The target is a PucR family transcriptional regulator from Paenibacillus, possibly a single domain of it. The site is a mostly helical surface with adjoining loops, and the binder is a nanobody of 122 residues.

Target sequence: MRRLWQRFAQEDKSGELQQTLQAYYEENGEQRRIAERLAIHRNTLRYRLQRIHEATGKDPKHFRDLYTLMTARWLSALGDKENGSSV

Starting nanobody: QVQLVESGGGLVQAGGSLRLSCAASGSTSGIYSMGWYRQAPGKQRELVAVIFSDGTTDYADSVEGRSTISSDNAKNTVYLQLSSLKPEDTAVYYCNAEGRADGTRYGVGSYWGQGTQVTVSS

Predicted starting complex, target first:
Amino acid sequence: MRRLWQRFAQEDKSGELQQTLQAYYEENGEQRRIAERLAIHRNTLRYRLQRIHEATGKDPKHFRDLYTLMTARWLSALGDKENGSSV
Amino acid sequence: QVQLVESGGGLVQAGGSLRLSCAASGSTSGIYSMGWYRQAPGKQRELVAVIFSDGTTDYADSVEGRSTISSDNAKNTVYLQLSSLKPEDTAVYYCNAEGRADGTRYGVGSYWGQGTQVTVSS
Repeated sequence: MRRLWQRFAQEDKSGELQQTLQAYYEENGEQRRIAERLAIHRNTLRYRLQRIHEATGKDPKHFRDLYTLMTARWLSALGDKENGSSV
Repeated sequence: QVQLVESGGGLVQAGGSLRLSCAASGSTSGIYSMGWYRQAPGKQRELVAVIFSDGTTDYADSVEGRSTISSDNAKNTVYLQLSSLKPEDTAVYYCNAEGRADGTRYGVGSYWGQGTQVTVSS
């Protein structure tokens, strides 16, 4: 899971996919609210969700996959904080 | 990488019109969409209009019926025609392109121009 997240993060250099995933979680998967929050078109949201799915093998629209992705994100953030103690 | 250069902003009277232009250069073959966003002082950046690689367009409710997005010459340049301008249209207008990020298999690149000021006087 950590290695999957590291590869995904390396693919997502701009951070746009990670921001989209976070918004998906915080808005309870309500795509209209996510698109509004990110100030993007619904087709752009669909495109980004597809890229997340292709990059990770996990589809955020399915709760178990979203939970797996969010857990990986949170564990990676905790690990980075411990490893990069200067921040 | 994609570079975007906007032009066409300025000061205009209410009821007037402007045409904004955005020229894209660099790695443009992976572009999925191009569009226009705007941000007024103290407000969140909002979508104005978007054109997708399949030619589909869409508009924010606030400008629908008063704006037209179009592309030219292999979709490397997009235009936003704004008409019946209102003081509330005053904002910095940004061109955006989104598509596959260079050097990645699945990454997304979201690229922004420098912004062009549109000011509508009452």

Numbering runs sequentially along each chain and follows no antibody scheme. All structures, and the effect of every mutation, come from computer prediction rather than measurement. Mutations are always in the nanobody, and each design is compared with the parent, the best design up to that point.

Problem. Gly109, in CDR3, has no steady contact with the target. What is the expected affinity change with arginine in its place?

Solution. An increase, and this design becomes the parent. Arg109 rests against target Ser14, and framework Tyr37 gains a hydrogen bond to the backbone of target Ala39, although Tyr32 and Arg105 each lose a hydrogen bond. The added contact may outweigh those losses.

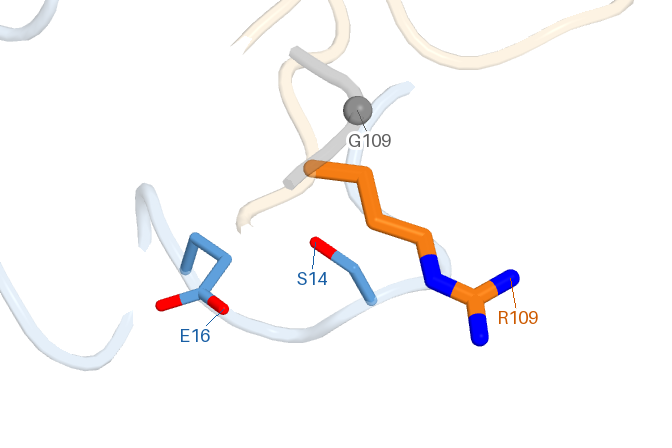
Arginine in place of Gly109 near target Ser14 and Glu16, with the old side chain gray, the new one orange and target residues blue. Throughout, dashed lines are the polar contacts of just the one model drawn; some don't hold up in repeat predictions, and the text doesn't count them.

Problem. Val50 in CDR2 packs against target His41, and Thr104 in CDR3 against target Glu11. Would isoleucine in place of Val50, with glycine in place of Thr104, make a stronger or a weaker candidate?

Solution. Weaker, by prediction. Ile50 still meets His41, but Gly104 only grazes Glu11. Lost packing could be responsible, though the two mutations cannot be separated.

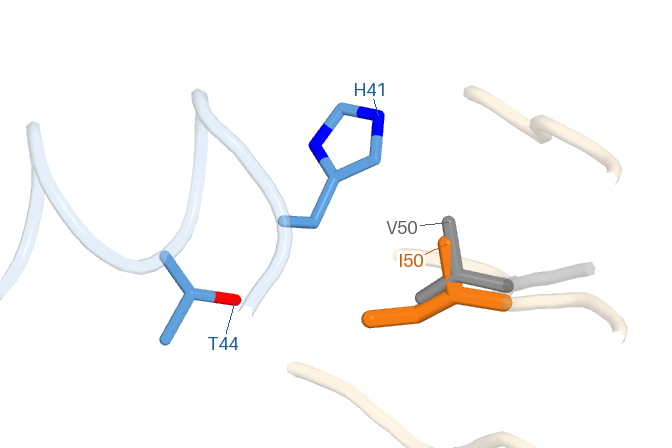
Isoleucine in place of Val50, with target His41 and Thr44.

Problem. Should I expect serine in place of Thr104, which lies against target Glu11, to leave binding intact or change it?

Solution. Expect a change for the worse. Ser104 hydrogen-bonds to both the side chain and backbone of Glu11, yet these bonds apparently do not make up for threonine's methyl group.

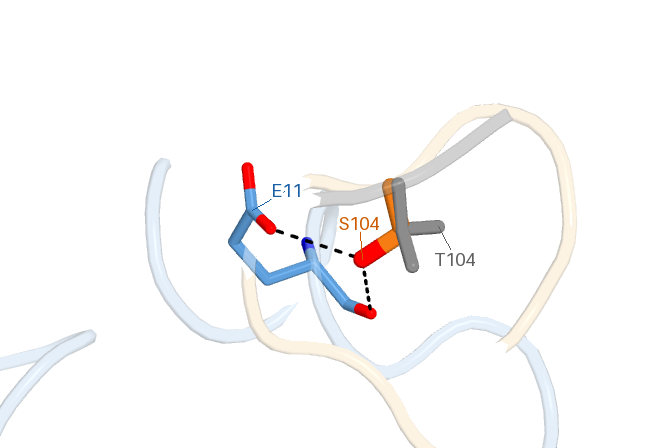
Serine in place of Thr104, with target Glu11.

Problem. Tyr32 in CDR1 leans on target Tyr47, and Phe52 in CDR2 on target His41 and Asn43. Tell me if arginine in place of Tyr32, with histidine in place of Phe52, compromises predicted binding.

Solution. Yes, severely. No reliable binding pose emerges. Both new residues are more polar than the rings they replace and may pack poorly, but either could be the cause.

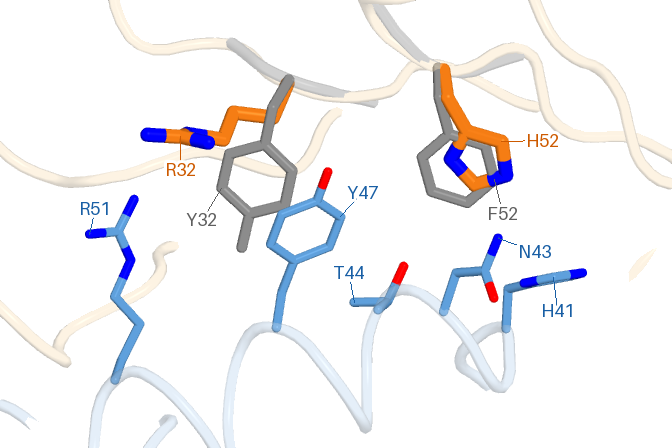
Arginine in place of Tyr32 and histidine in place of Phe52, laid onto the parent's pose, with target His41, Asn43, Thr44, Tyr47 and Arg51.

Problem. Arg105 in CDR3 hydrogen-bonds to target Glu11 through its backbone. What is the expected affinity change with lysine in its place?

Solution. None to speak of, so the parent stays. Lys105 makes the same bond, which needs no particular side chain.

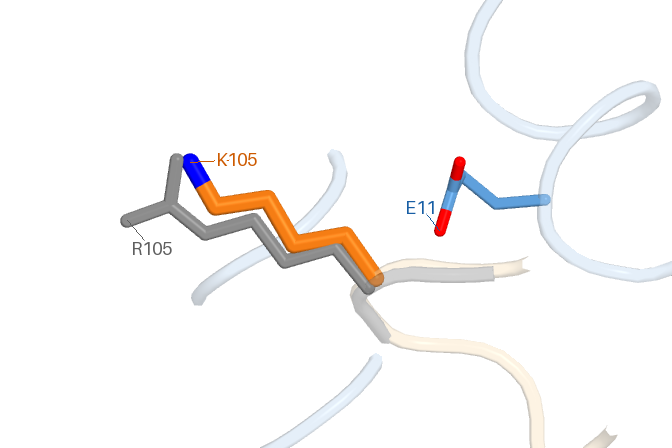
Lysine in place of Arg105, with target Glu11.

Problem. In the parent, Arg100 of CDR3 has no lasting target contact, while Arg105 has its backbone bond to target Glu11. Would glutamate in place of Arg100, with valine in place of Arg105, make a stronger or a weaker candidate?

Solution. Stronger, the prediction suggests, and both mutations carry forward. Glu100 forms a salt bridge with target Arg51, and Val105 keeps the backbone bond. Turning a like charge into an opposite one is a plausible reason, though neither mutation is tested alone.

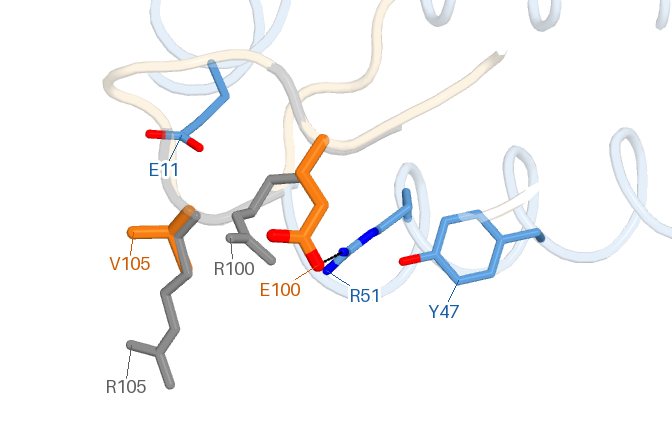
Glutamate in place of Arg100 and valine in place of Arg105, with target Glu11, Tyr47 and Arg51.

Problem. In CDR3, Glu98 forms a salt bridge with target Arg48, and Tyr106 packs against target Glu11, Glu54 and Ala55 while its backbone bonds to Glu11. Should I expect threonine in place of Glu98, with methionine in place of Tyr106, to leave binding intact or change it?

Solution. Expect it to become much worse. The nanobody has no dependable placement. An acid and an aromatic ring disappear together, so the blame cannot be divided.

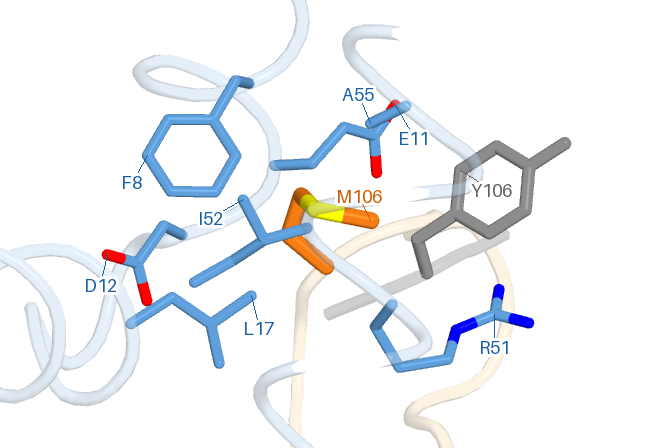
Methionine in place of Tyr106, with target Phe8, Glu11, Leu17, Arg51 and Ala55 among the residues drawn.

Problem. Tell me if phenylalanine in place of Tyr106, the ring against target Glu11, Glu54 and Ala55, compromises predicted binding.

Solution. Yes, greatly. Phe106 keeps the same packing and backbone bond, so the contacts do not explain the loss. The hydroxyl is the only chemical difference and presumably matters in these polar surroundings.

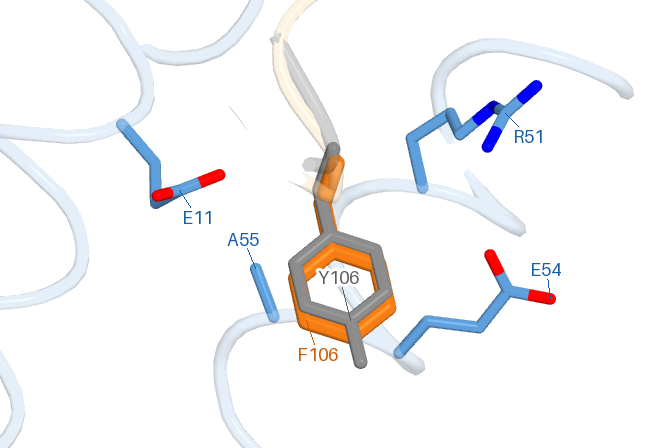
Phenylalanine in place of Tyr106, with target Glu11, Arg51, Glu54 and Ala55.

Problem. What is the expected affinity change with leucine in place of Tyr106, facing that same target patch?

Solution. A large decrease. The pose is too uncertain to read contacts from. Leucine has neither ring nor hydroxyl, consistent with a preference for the whole tyrosine side chain.

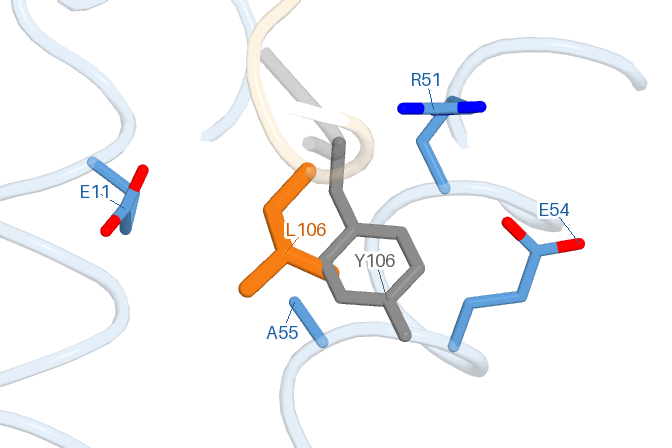
Leucine in place of Tyr106, with target Glu11, Arg51, Glu54 and Ala55.

Problem. Gly107 in CDR3 just brushes target Glu11. Would arginine in its place make a stronger or a weaker candidate?

Solution. Far weaker in the prediction, with no trustworthy pose. Although an acid lies nearby, the loop may need glycine's small size or backbone freedom.

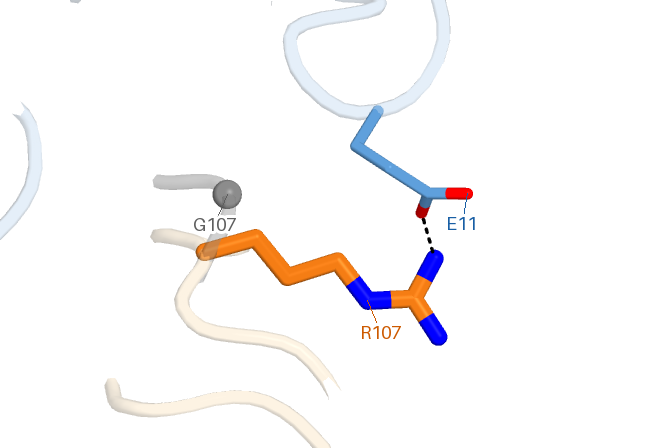
Arginine in place of Gly107, with target Glu11.

Problem. Should I expect valine in place of Tyr32, which rests on target Tyr47, to leave binding intact or change it?

Solution. Expect a large change for the worse. Val32 still touches Tyr47, but nanobody Tyr37 loses contact with target Ile40. A small branched side chain probably cannot match the broad contact between two rings.

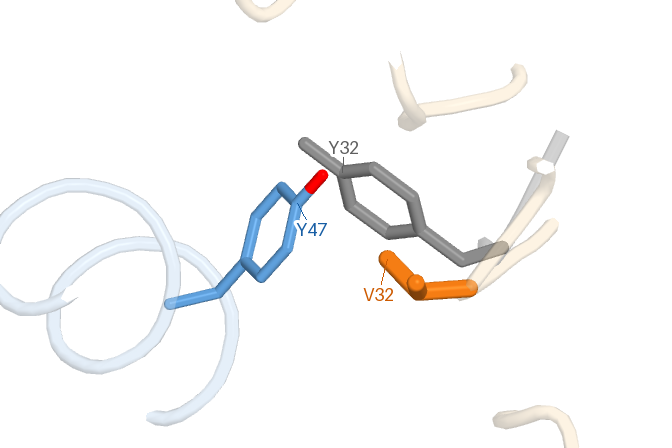
Valine in place of Tyr32, with target Tyr47.

Problem. Tell me if asparagine in place of Gly107, at the edge of target Glu11, compromises predicted binding.

Solution. Yes, heavily. Asn107 packs against target Lys13 and bonds to the backbone of target Ser14, but nanobody Val105 and Tyr106 lose their backbone bonds to Glu11. A side chain here seems to displace the loop, which could also account for the arginine result.

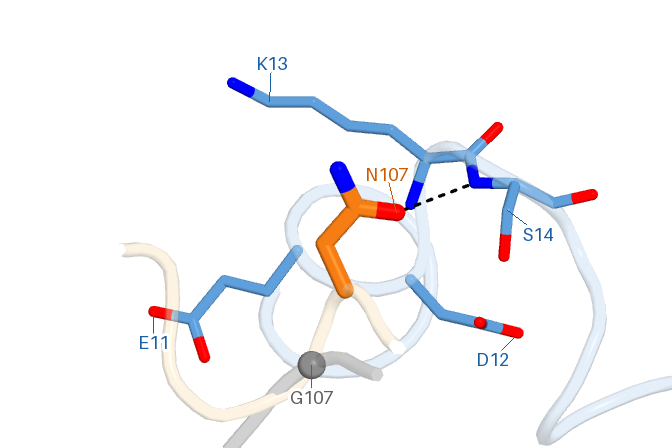
Asparagine in place of Gly107, with target Glu11, Asp12, Lys13 and Ser14.

Problem. Ser33 in CDR1 hardly reaches target Thr44. What is the expected affinity change with glutamate in its place?

Solution. An increase, making this the new parent. Glu33 packs against Thr44 and hydrogen-bonds to it, while nanobody Glu100 gains a hydrogen bond to target Tyr47. The longer side chain likely spans a gap that serine leaves open.

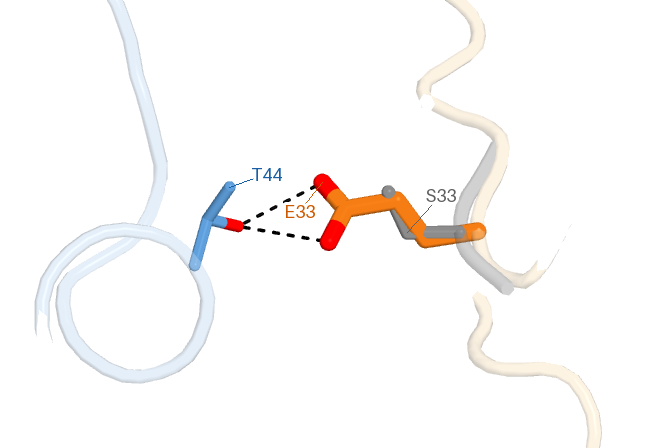
Glutamate in place of Ser33, with target Thr44.

Problem. Thr104 sits against target Glu11, and Ser110 in CDR3 bonds through its backbone to target Glu16. Would serine in place of Thr104, with arginine in place of Ser110, make a stronger or a weaker candidate?

Solution. Neither; the two are predicted to be about equivalent, and the parent stays. Ser104 again hydrogen-bonds to Glu11. Arg110 keeps its backbone bond, reaches the backbone of target Ala39 and packs against target Ile40, but approaches the like charge of target Arg48. Gains and costs may cancel.

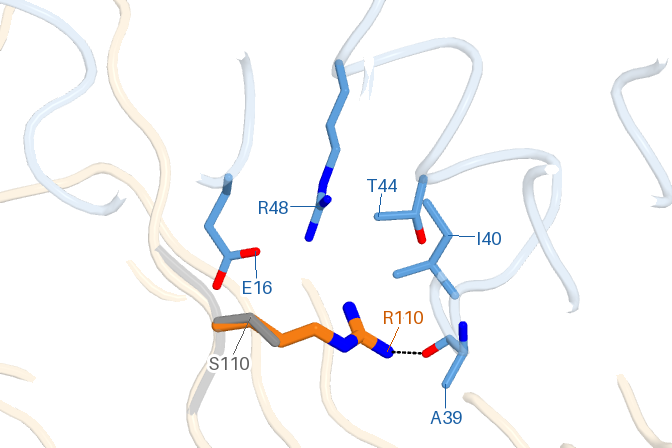
Arginine in place of Ser110, with target Glu16, Ala39, Ile40, Thr44 and Arg48.

Problem. In the parent carrying Glu33, Tyr106 still lies against target Glu11, Glu54 and Ala55. Should I expect leucine in place of Tyr106 to leave binding intact here, or change it?

Solution. Expect a change for the worse, though less drastic than before. Leu106 bonds through its backbone to target Glu11 and Arg51 and packs against Arg51, Glu54 and Ala55, but no longer against Glu11. Tyrosine still appears to fit better.

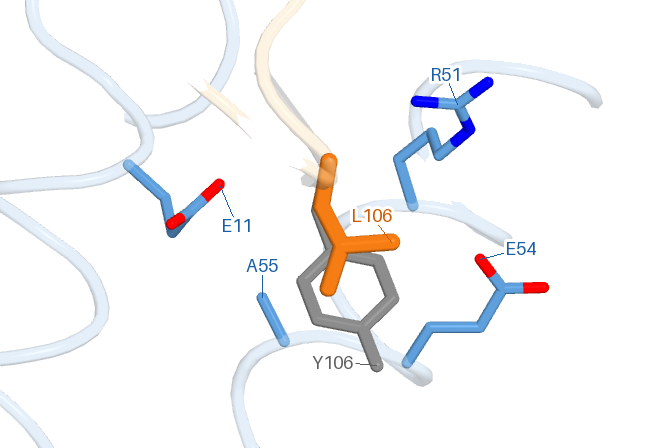
Leucine in place of Tyr106 in the Glu33 background, with target Glu11, Arg51, Glu54 and Ala55.

Problem. Tell me if glutamine in place of Glu98, the salt-bridge partner of target Arg48, compromises predicted binding.

Solution. No, it stays about the same, and the parent is kept. Gln98 hydrogen-bonds to Arg48 and touches target Thr44, while nanobody Ser110 also bonds to Arg48. Neutral hydrogen bonds apparently can stand in for the charge pair.

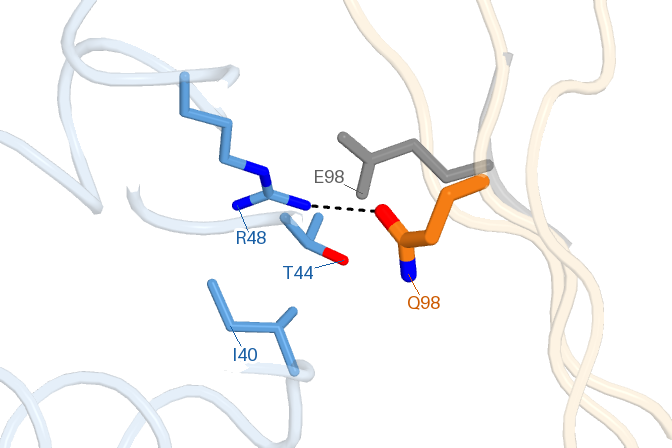
Glutamine in place of Glu98, with target Ile40, Thr44 and Arg48.

Problem. Phe52 covers target His41 and Asn43. What is the expected affinity change with methionine in its place?

Solution. A decrease. Met52 holds only Asn43, and nanobody Glu100 loses its bond to target Tyr47. A flat ring probably spans His41 and Asn43 better than a flexible chain does.

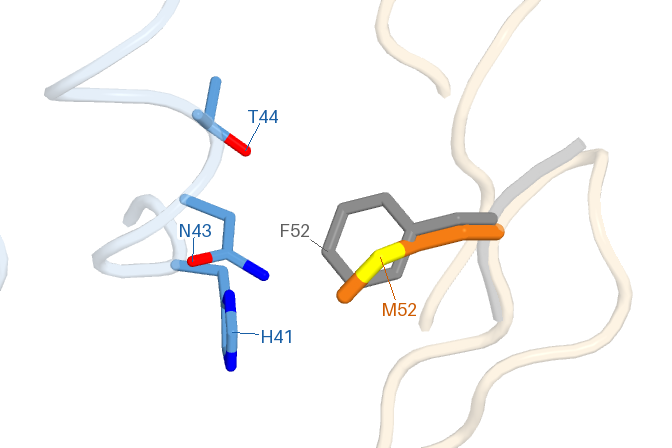
Methionine in place of Phe52, with target His41, Asn43 and Thr44.

Problem. Val50 touches target His41. Would leucine in its place make a stronger or a weaker candidate?

Solution. Much weaker, as modelled. Leu50 still meets His41, but framework Trp112 loses contact with target Ala39. Extra bulk may shift the nanobody, which would also fit the earlier design containing isoleucine.

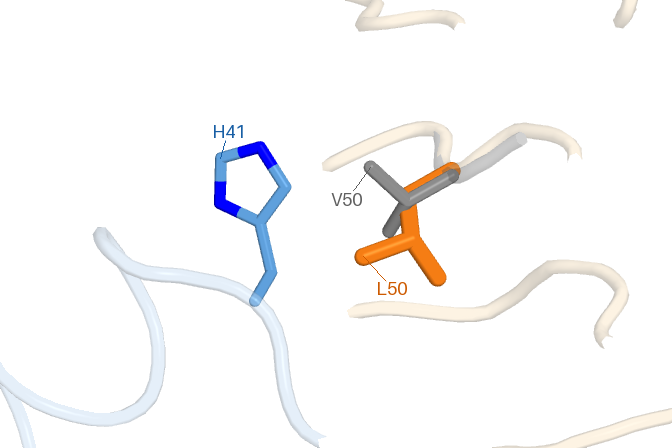
Leucine in place of Val50, with target His41.

Problem. Phe52 packs against target His41 and Asn43, and the backbone of Val105 bonds to target Glu11. Should I expect asparagine in place of Phe52, with aspartate in place of Val105, to leave binding intact or change it?

Solution. Expect a change for the worse. Asn52 only skims Asn43, while Asp105 keeps the backbone bond but puts a negative charge beside Glu11. Lost packing, repulsion or both could be responsible.

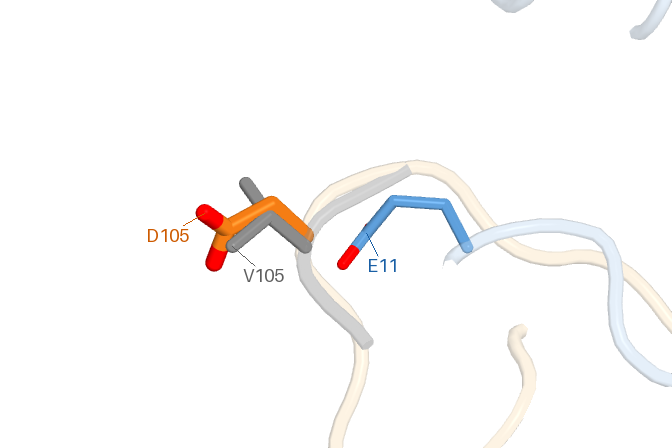
Aspartate in place of Val105, with target Glu11.

The best design overall has glutamate in place of Ser33 and Arg100, valine in place of Arg105, and arginine in place of Gly109. Its predicted binding is far better than the starting nanobody's, and its interface is modelled with confidence.

Final nanobody: QVQLVESGGGLVQAGGSLRLSCAASGSTSGIYEMGWYRQAPGKQRELVAVIFSDGTTDYADSVEGRSTISSDNAKNTVYLQLSSLKPEDTAVYYCNAEGEADGTVYGVRSYWGQGTQVTVSS

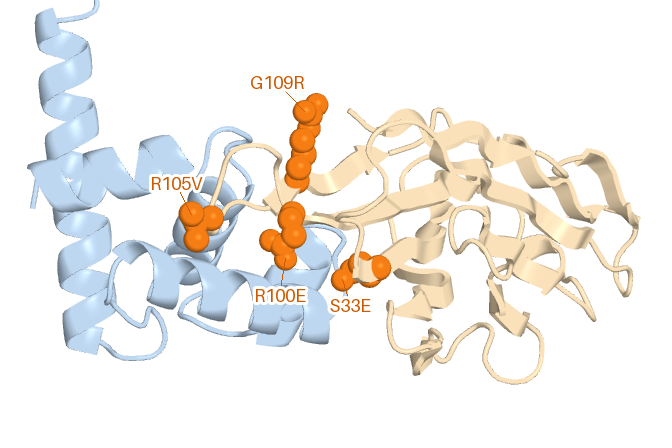
The final complex, with the target pale blue, the nanobody pale orange and the side chains that differ from the start as orange spheres.

Against this target, the predictions favor a CDR3 whose backbone lies along target Glu11, Ser14 and Glu16, with threonine at nanobody position 104, tyrosine at 106, glycine at 107 and arginine at 109. Position 105 binds through its backbone and accepts arginine, lysine or valine, though an acid there is suspect.

Facing target Thr44, Tyr47, Arg48 and Arg51, they favor long hydrogen-bond acceptors: glutamate at 33, probably glutamate at 100, and glutamate or glutamine at 98. They also favor Tyr32 against target Tyr47, and Phe52 with a compact Val50 against target His41. Nanobody Asp58 and framework Tyr37, Gln44 and Trp112 contribute contacts too, but are never varied.

The changes to avoid, by these predictions, are replacing the rings at 32, 52 or 106, enlarging Val50, and giving position 107 a side chain, even when the replacement offers a new hydrogen bond.